The target is an EfeO-type cupredoxin-like domain-containing protein.

Target sequence: MRWLLAAVLLAWSAAAAADMPTFTLTFKPDGTFEPARLEVPAGRFKIELINESNEPVEFESLPLRKEKVLGPGVKSFVVITISRPGEYPFFDDFHQQVRGTLVVKPE

Starting nanobody, numbered sequentially along the chain: QLQLVESGGGLVQAGGSLRLSCTASGSTYFIGWFRQGPGKEREFVAVIILSGGSIYYVDSVKGRFTISRDNAKNTLYLQMNSLKSEDTAVYYCAAVADSDTGRKYWGKGTRVTVSS

Computed backbone of the complex, before any changes:
Amino acid sequence: MRWLLAAVLLAWSAAAAADMPTFTLTFKPDGTFEPARLEVPAGRFKIELINESNEPVEFESLPLRKEKVLGPGVKSFVVITISRPGEYPFFDDFHQQVRGTLVVKPE
Amino acid sequence: QLQLVESGGGLVQAGGSLRLSCTASGSTYFIGWFRQGPGKEREFVAVIILSGGSIYYVDSVKGRFTISRDNAKNTLYLQMNSLKSEDTAVYYCAAVADSDTGRKYWGKGTRVTVSS
């Protein structure tokens, strides 16, 4: 007599969670970004923000609607999700002449 | 929405003193002073970082300016002594209310004029 069955399908995801791509943007003591052009993939990613200066600084991008203020010597981060490739400007609103570009590449 | 209202600006002779105030409508994790002189870019002056209570000044004001807070009144102060003509600027209060988002807010500014 057959009693087997009805295996409960426990679908466990065998896909390893993909690590979120992580990049570094440094605010230098001379008031510049390093790098000034930061290349990232489309999708979800993290930018680690490092303030090496003795002044407050800011990562701000108007088209991405992102801003993050860092106190002197602080490390922080932003997470960005963007699907459309392109060049997205960013700047430091405390040093408005200091500008950079986020270059979003196709996945 | 954090609101910041500055006061205390005015005309003063070189060597004189002024005290600026900035009242915040809510709690802050970062609050400080910036200034913009005639024909110049806005520059950092002084900041208090609430995490740890660290205080920072731009080099040109060290020993002359003192930043402080009255937490009961949500008010930031800038005591400016030994004023120089190069201190002439519009002084802005800036703050971050939420450490997680890092969004900044600005006051409308208060004008300081130092005459020789």
């Amino acid at each position: 007599m057959r009693w087997l069955l009805a295996a409960v399908l426990l679908a466990w995801s065998a896909a390893a969670a993909a690590d979120m791509p992580t990049f570094t943007l440094t605010f230098k003591p001379d008031g510049t970004f390093e790098p000034a052009r930061l290349e990232v993939p489309a999708g979800r990613f993290k930018i680690e923000l490092i303030n090496e200066s003795n002044e407050p600084v800011e990562f701000e991008s108007l088209p991405l609607r992102k801003e993050k203020v860092l106190g002197p010597g602080v490390k922080s981060f932003v997470v960005i999700t963007i699907s459309r490739p392109g060049e997205y400007p960013f700047f430091d609103d405390f040093h408005q002449q200091v500008r950079g570009t986020l270059v979003v590449k196709p996945e | 929405q954090l609101q910041l209202v500055e006061s205390g600006g005015g005309l003063v002779q070189a060597g004189g003193s002024l005290r600026l105030s900035c009242t915040a409508s809510g709690s802050t994790y970062f609050i400080g002073w910036f200034r913009q002189g005639p024909g110049k870019e806005r520059e950092f002056v002084a900041v208090i970082i609430l995490s740890g209570g660290s205080i920072y000044y731009v080099d040109s004001v060290k020993g002359r300016f003192t930043i402080s807070r009255d937490n009961a009144k949500n008010t930031l102060y800038l005591q400016m002594n030994s004023l120089k003509s190069e201190d002439t600027a519009v002084y802005y209060c800036a703050a971050v209310a939420d450490s997680d988002t890092g969004r900044k807010y600005w006051g409308k500014g208060t004008r300081v004029t130092v005459s020789s």

All structures and outcomes below are computed predictions that have not been checked by experiment.

## Candidate 1: F30→M

The binder's F30, in CDR1, rested against target residues P56 and V69. With F30→M, predicted affinity increased, and this candidate became the current lead. M30 lay against the target's loop residue G71 instead, perhaps because a flexible chain fits this surface more easily than a rigid ring.

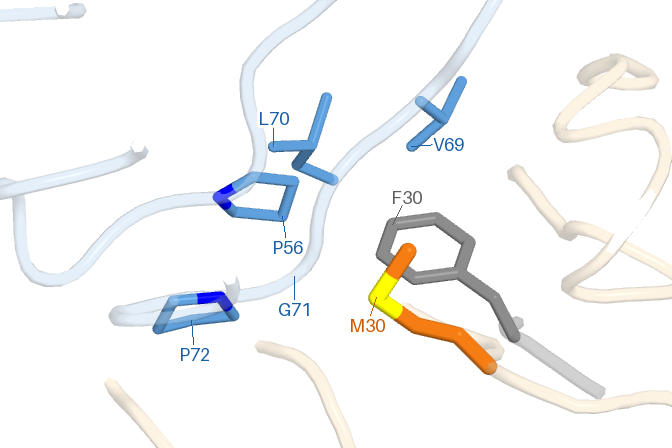
F30→M, with the old side chain gray, the new one orange, and target residues including P56, V69 and G71 blue. Each close-up shows one of several predicted models, with close polar atoms joined by dashes; a bond that most other predictions lack is treated as absent in the text.

## Candidate 2: L50→V

L50→V shortened a CDR2 side chain that had no stable contact with the target. The mutation was predicted to be tolerated, without benefit, and was not kept. V50 made no lasting contact either, although the binder's M30 picked up target P56.

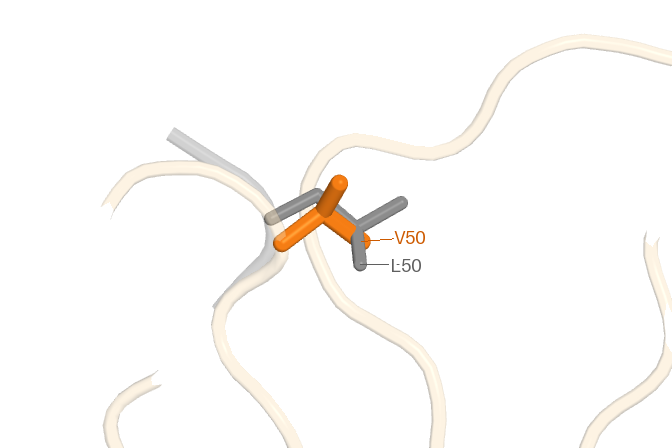
L50→V, with no target residue close enough to show.

## Candidate 3: G102→D and K104→F

Both mutations fell in CDR3, where G102 shared a backbone hydrogen bond with target V69 and K104 formed salt bridges with the target's E58, E60, E67 and D93. The pair came out behind in the prediction. D102 kept the backbone bond and paired with target K68, while F104 touched target P56, V69 and F94. These contacts probably could not make up for removing a positive charge from the acidic cluster.

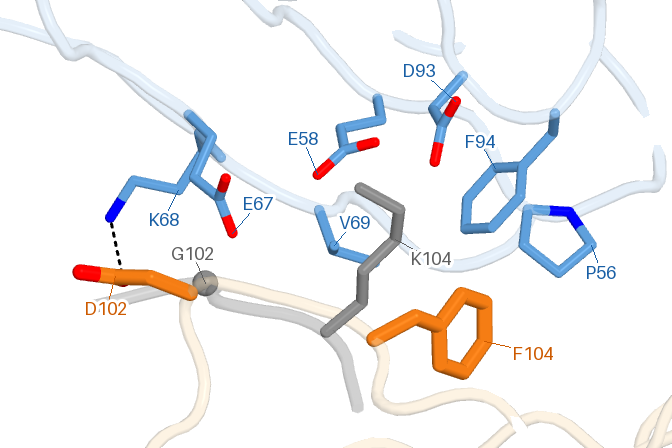
G102→D and K104→F near target E58, E67, K68, V69 and D93.

## Candidate 4: M30→Y and G102→L

M30→Y replaced the methionine lying against target G71, and G102→L added a side chain at the backbone link to target V69. Predicted affinity decreased sharply. No reliable binding arrangement emerged, so crowding from either larger residue is only a guess.

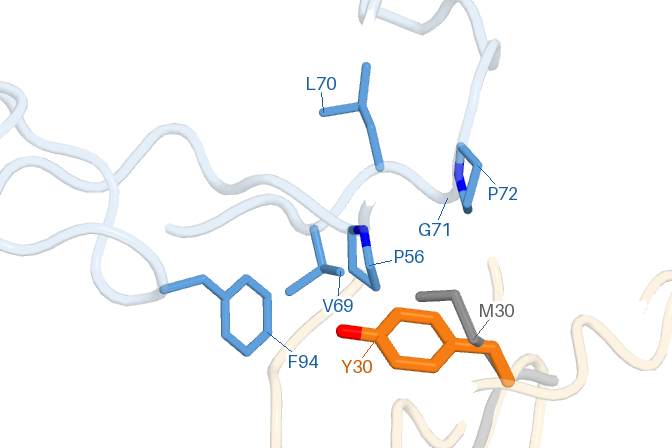
M30→Y, overlaid on the earlier pose near target P56, V69 and G71.

## Candidate 5: M30→Y and T101→D

Here M30→Y, at the contact with target G71, was paired with T101→D, at a CDR3 residue that only grazed target E67 and K68. This candidate was far inferior by the score and could not be placed reliably on the target. Sharing tyrosine with the previous candidate makes that residue a suspect, though it was never tested alone.

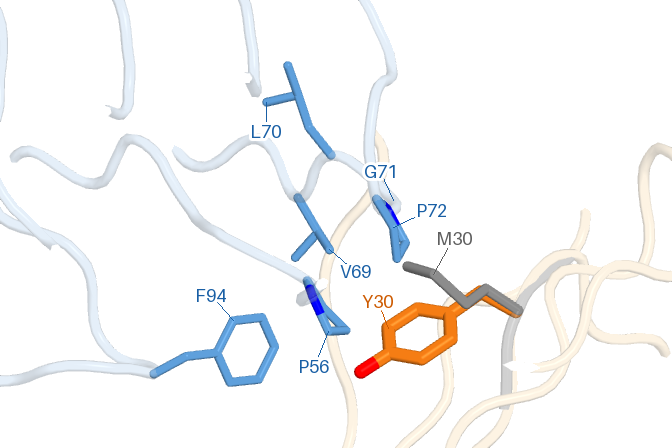
M30→Y, superimposed on the earlier pose beside target V69, L70 and G71.

## Candidate 6: Y29→I and R103→K

The binder's Y29 and R103 lightly brushed target V74 and E67, respectively. After Y29→I and R103→K, predicted affinity was essentially unchanged, and the current lead stayed. I29 had no stable partner, while K103 leaned on target E67 and preserved a positive charge beside it.

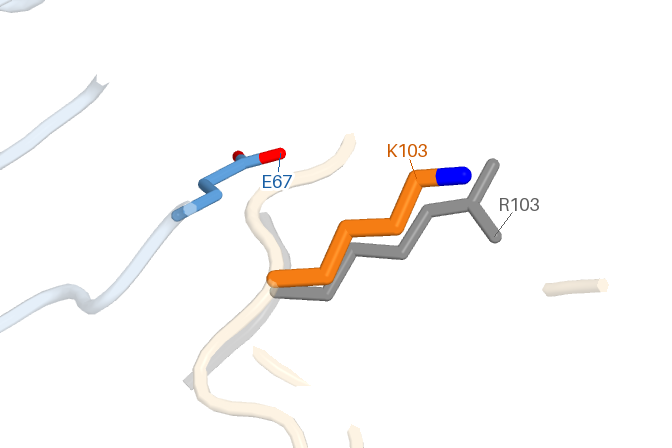
R103→K beside target E67.

## Candidate 7: G102→D and K104→Y

G102→D and K104→Y altered the glycine bonded to target V69 and the lysine in the target's acidic cluster. Together they were predicted to be damaging. The binder shifted, and D102 lost the backbone bond. Y104 hydrogen-bonded to target E58, but a neutral hydroxyl was probably a poor substitute for the salt bridges.

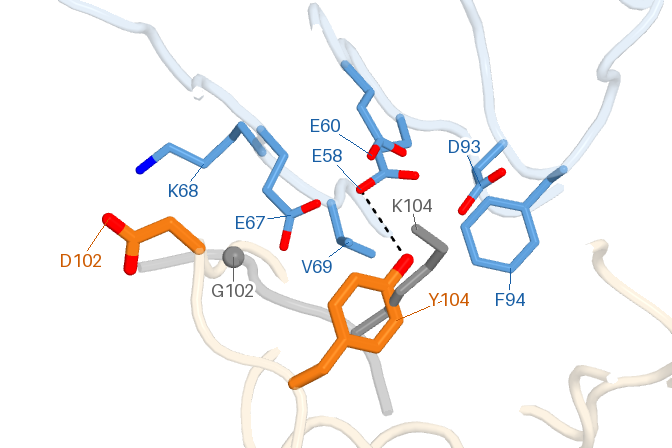
G102→D and K104→Y near target E58, E67, K68 and V69.

## Candidate 8: S99→Q and K104→D

S99→Q changed a CDR3 residue that skimmed target K68, and K104→D reversed the charge facing the acidic cluster. The candidate came out far behind in the prediction, with no dependable bound structure. Repulsion between D104 and the target's carboxylates is a likely cause, though Q99 may have contributed.

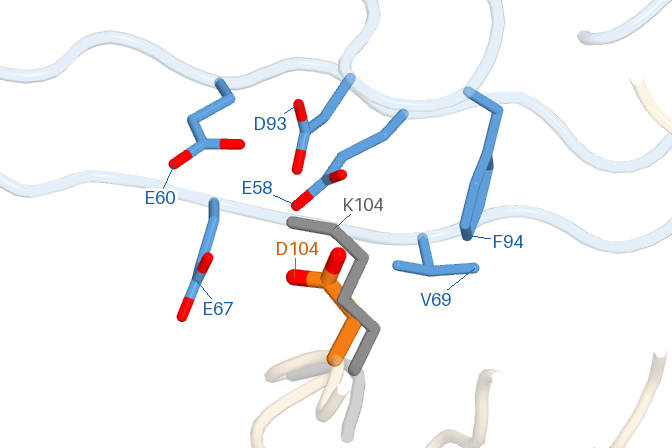
K104→D among target E58, E60, E67 and D93.

## Candidate 9: Y56→K and K104→H

The binder's Y56, just past CDR2, touched target P72, while K104 held the acidic cluster. With Y56→K and K104→H, predicted affinity decreased. K56 still reached P72, and H104 hydrogen-bonded to target E58 and D93. Histidine is shorter than lysine and mostly uncharged, so it probably satisfied the cluster only in part.

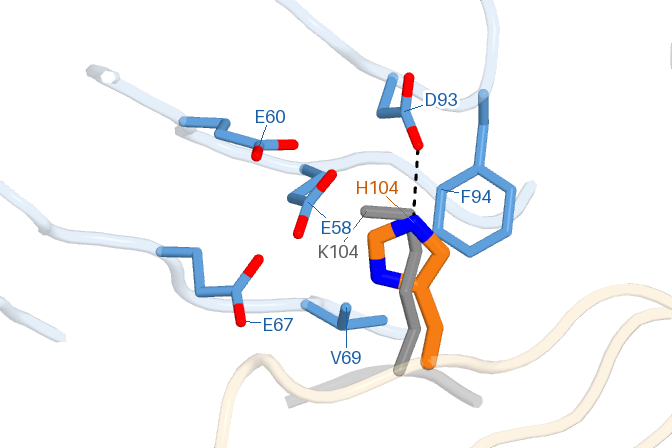
K104→H with target E58, V69, D93 and F94.

## Candidate 10: I49→S and K104→F

I49→S trimmed a CDR2 residue at the fringe of target P72, and K104→F replaced the salt-bridging lysine. The combination was predicted to be severely damaging, and its position on the target was uncertain. Losing the charge plausibly hurt, and serine may also have given CDR2 less support.

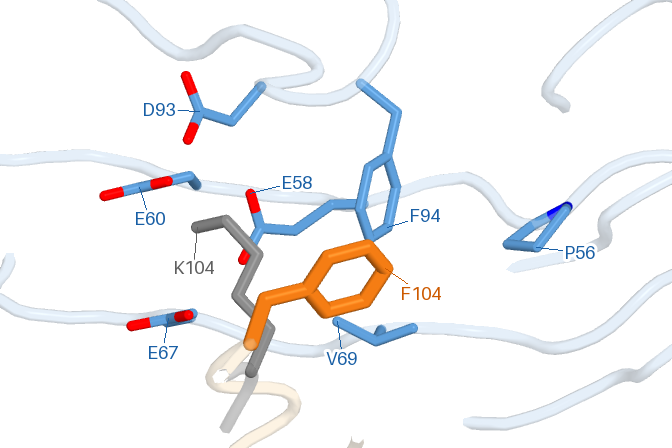
K104→F, overlaid on the earlier pose near target E58, E60, E67 and D93.

## Candidate 11: S99→D and T101→D

S99→D and T101→D put acids at two CDR3 positions that grazed target K68 and, in T101's case, E67. The pair came out ahead in the prediction and became the current lead. D99 had no stable contact, and D101 only brushed K68. Elsewhere, the binder's M30 moved from target G71 to P56 and V69, and its F34 moved from target P56 to D93. Longer-range attraction to K68 may have helped, but the contacts offer no clear explanation.

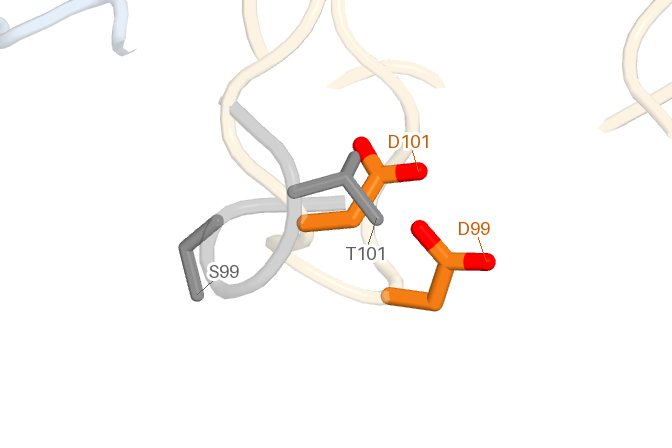
S99→D and T101→D, with no target residue near enough to draw.

## Candidate 12: Y56→N and G102→R

In the current lead, Y56 hydrogen-bonded to the backbone of target N54 and lay against E55 and P56, while G102 still bonded to target V69. Y56→N with G102→R was inferior by the score. The binder shifted, leaving N56 against target P72 and R102 without a steady partner. Losing either the ring's contacts or the backbone bond could account for the decline.

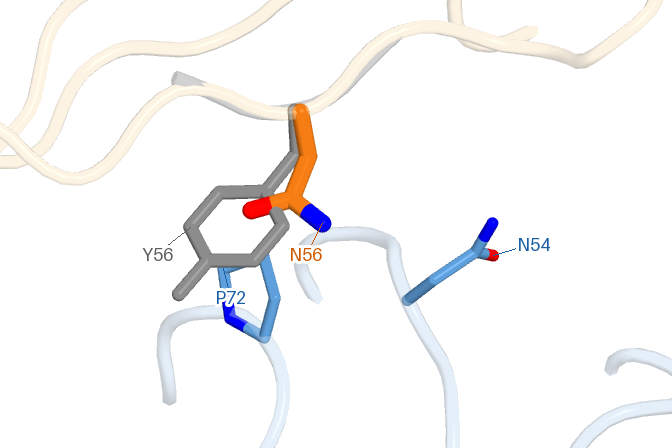
Y56→N near target N54 and P72, with the old binder overlaid on the new pose.

## Candidate 13: L50→V and I55→T

L50→V and I55→T changed two CDR2 residues, neither in steady contact with the target. Predicted affinity increased, and both mutations entered the current lead. The new residues also lacked stable contacts, but the binder's Y29 gained a hydrogen bond to the backbone of target G71, and D101 gained a backbone hydrogen bond to target K68. The effect was presumably indirect. L50→V alone had been neutral, but in an earlier background, so I55→T cannot take sole credit.

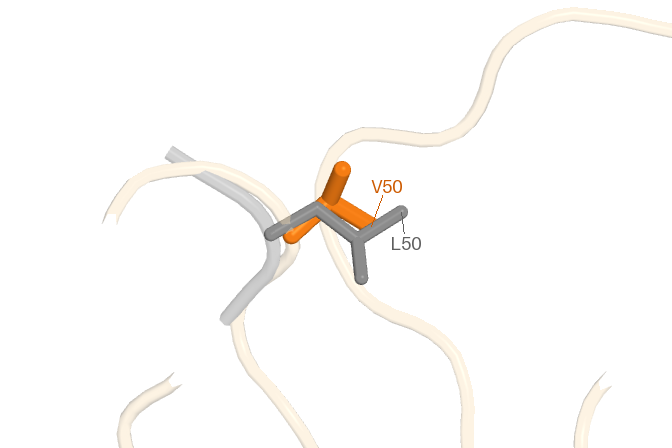
L50→V, with no target residue within drawing range.

## Candidate 14: Y29→N

Y29→N replaced the CDR1 tyrosine now bonded to target G71. Predicted affinity held about level, and the mutation was not carried forward. N29 made no stable contact, suggesting that the tyrosine's hydrogen bond was worth little.

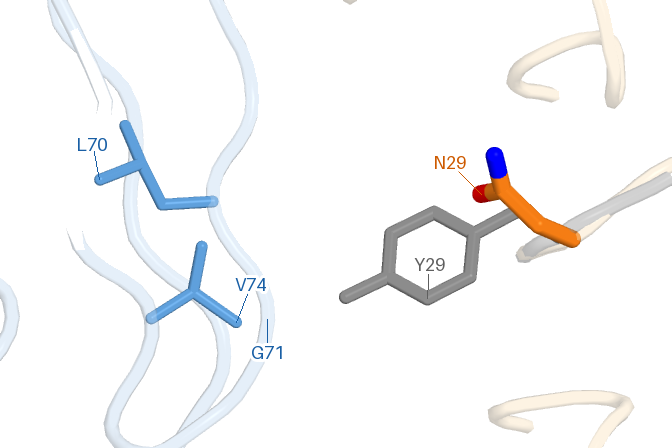
Y29→N near target L70, G71 and V74.

## Candidate 15: G102→D and K104→Y

G102→D and K104→Y were applied to the current lead, where G102 still bonded to target V69 and K104 still bridged the acidic cluster. A large decrease in predicted affinity followed, and no trustworthy complex was obtained. The lost salt bridges are a likely reason, possibly compounded by another acid next to the binder's D99, D100 and D101.

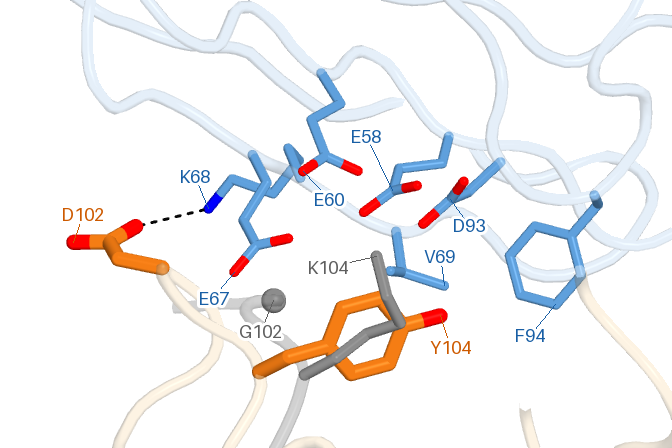
G102→D and K104→Y beside target E58, E60, E67, V69 and D93.

## Candidate 16: I49→F and K104→F

I49→F enlarged a residue now resting on target P72, and K104→F put a ring in place of the lysine at the acidic cluster. By the score, this candidate was far inferior. F49 spread over target P56, G71 and P72, and F104 touched target E58, E67, V69 and F94. The added packing apparently could not compensate for leaving the acids without their lysine.

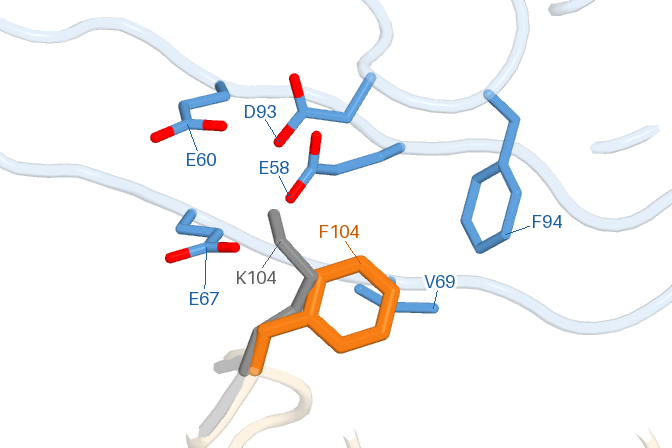
K104→F with target E58, E67, V69 and F94.

## Candidate 17: M30→Y and V96→F

The binder's M30 and its CDR3 residue V96 both touched target V69, with M30 also reaching P56. M30→Y with V96→F came out far behind in the prediction. Both rings contacted V69, Y30 bonded to the backbone of target G71, and F96 reached target F94. However, the hydrogen bonds made by the binder's Y29, D101 and G102 disappeared, suggesting that the extra bulk pried CDR3 off the target strand.

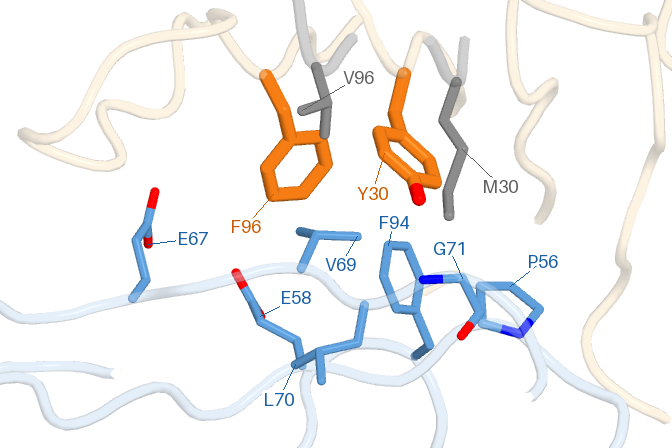
M30→Y and V96→F around target P56, V69, G71 and F94.

## Candidate 18: I49→W and K104→N

I49→W placed a large ring at the contact with target P72, and K104→N exchanged the salt-bridging lysine for a short amide. The pair was predicted to be highly damaging, leaving no reliable structure to inspect. Asparagine lacks lysine's charge and reach, and tryptophan may have added crowding.

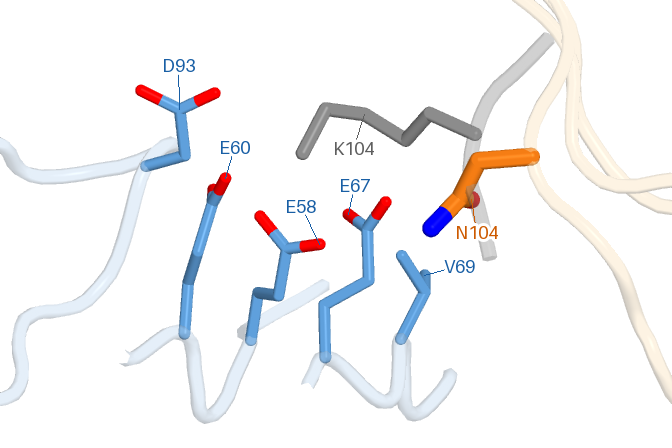
K104→N, overlaid on the earlier pose near target E58, E60, E67 and D93.

## What this target wants from a binder

Candidate 13 was the best overall, with predicted affinity far above that of the starting nanobody. It carried F30→M, L50→V, I55→T, S99→D and T101→D.

Final sequence: QLQLVESGGGLVQAGGSLRLSCTASGSTYMIGWFRQGPGKEREFVAVIIVSGGSTYYVDSVKGRFTISRDNAKNTLYLQMNSLKSEDTAVYYCAAVADDDDGRKYWGKGTRVTVSS

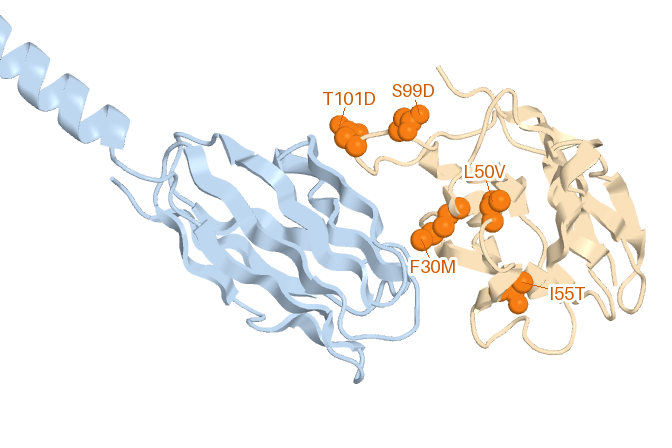
The final complex, with the target pale blue, the binder pale orange and the side chains that differ from the start as orange spheres.

Above all, the predictions favor lysine at binder position 104, reaching the target's E58, E60, E67 and D93. Every candidate with an aromatic, neutral polar or acidic replacement fell behind, although each carried a second mutation. They also favor keeping glycine at 102, whose backbone paired with the target strand at V69, though it too was never changed alone.

Around target P56 and V69, modest hydrophobic side chains fared best in the model: methionine at binder position 30 and valine at 96. Candidates with rings there ranked lower. The best design also kept I49 and the aromatic Y56 against target P72, with Y56 reaching N54 to P56 as well, while its framework residues F44 and V47 covered target F94.

The edges allowed more freedom. The predictions favor aspartates at binder positions 99 and 101 as a pair, and V50 together with T55, and they tolerate changes at 29 and lysine at 103. They argue against crowding the target's V69 or trading the binder's central positive charge for extra hydrophobic contact.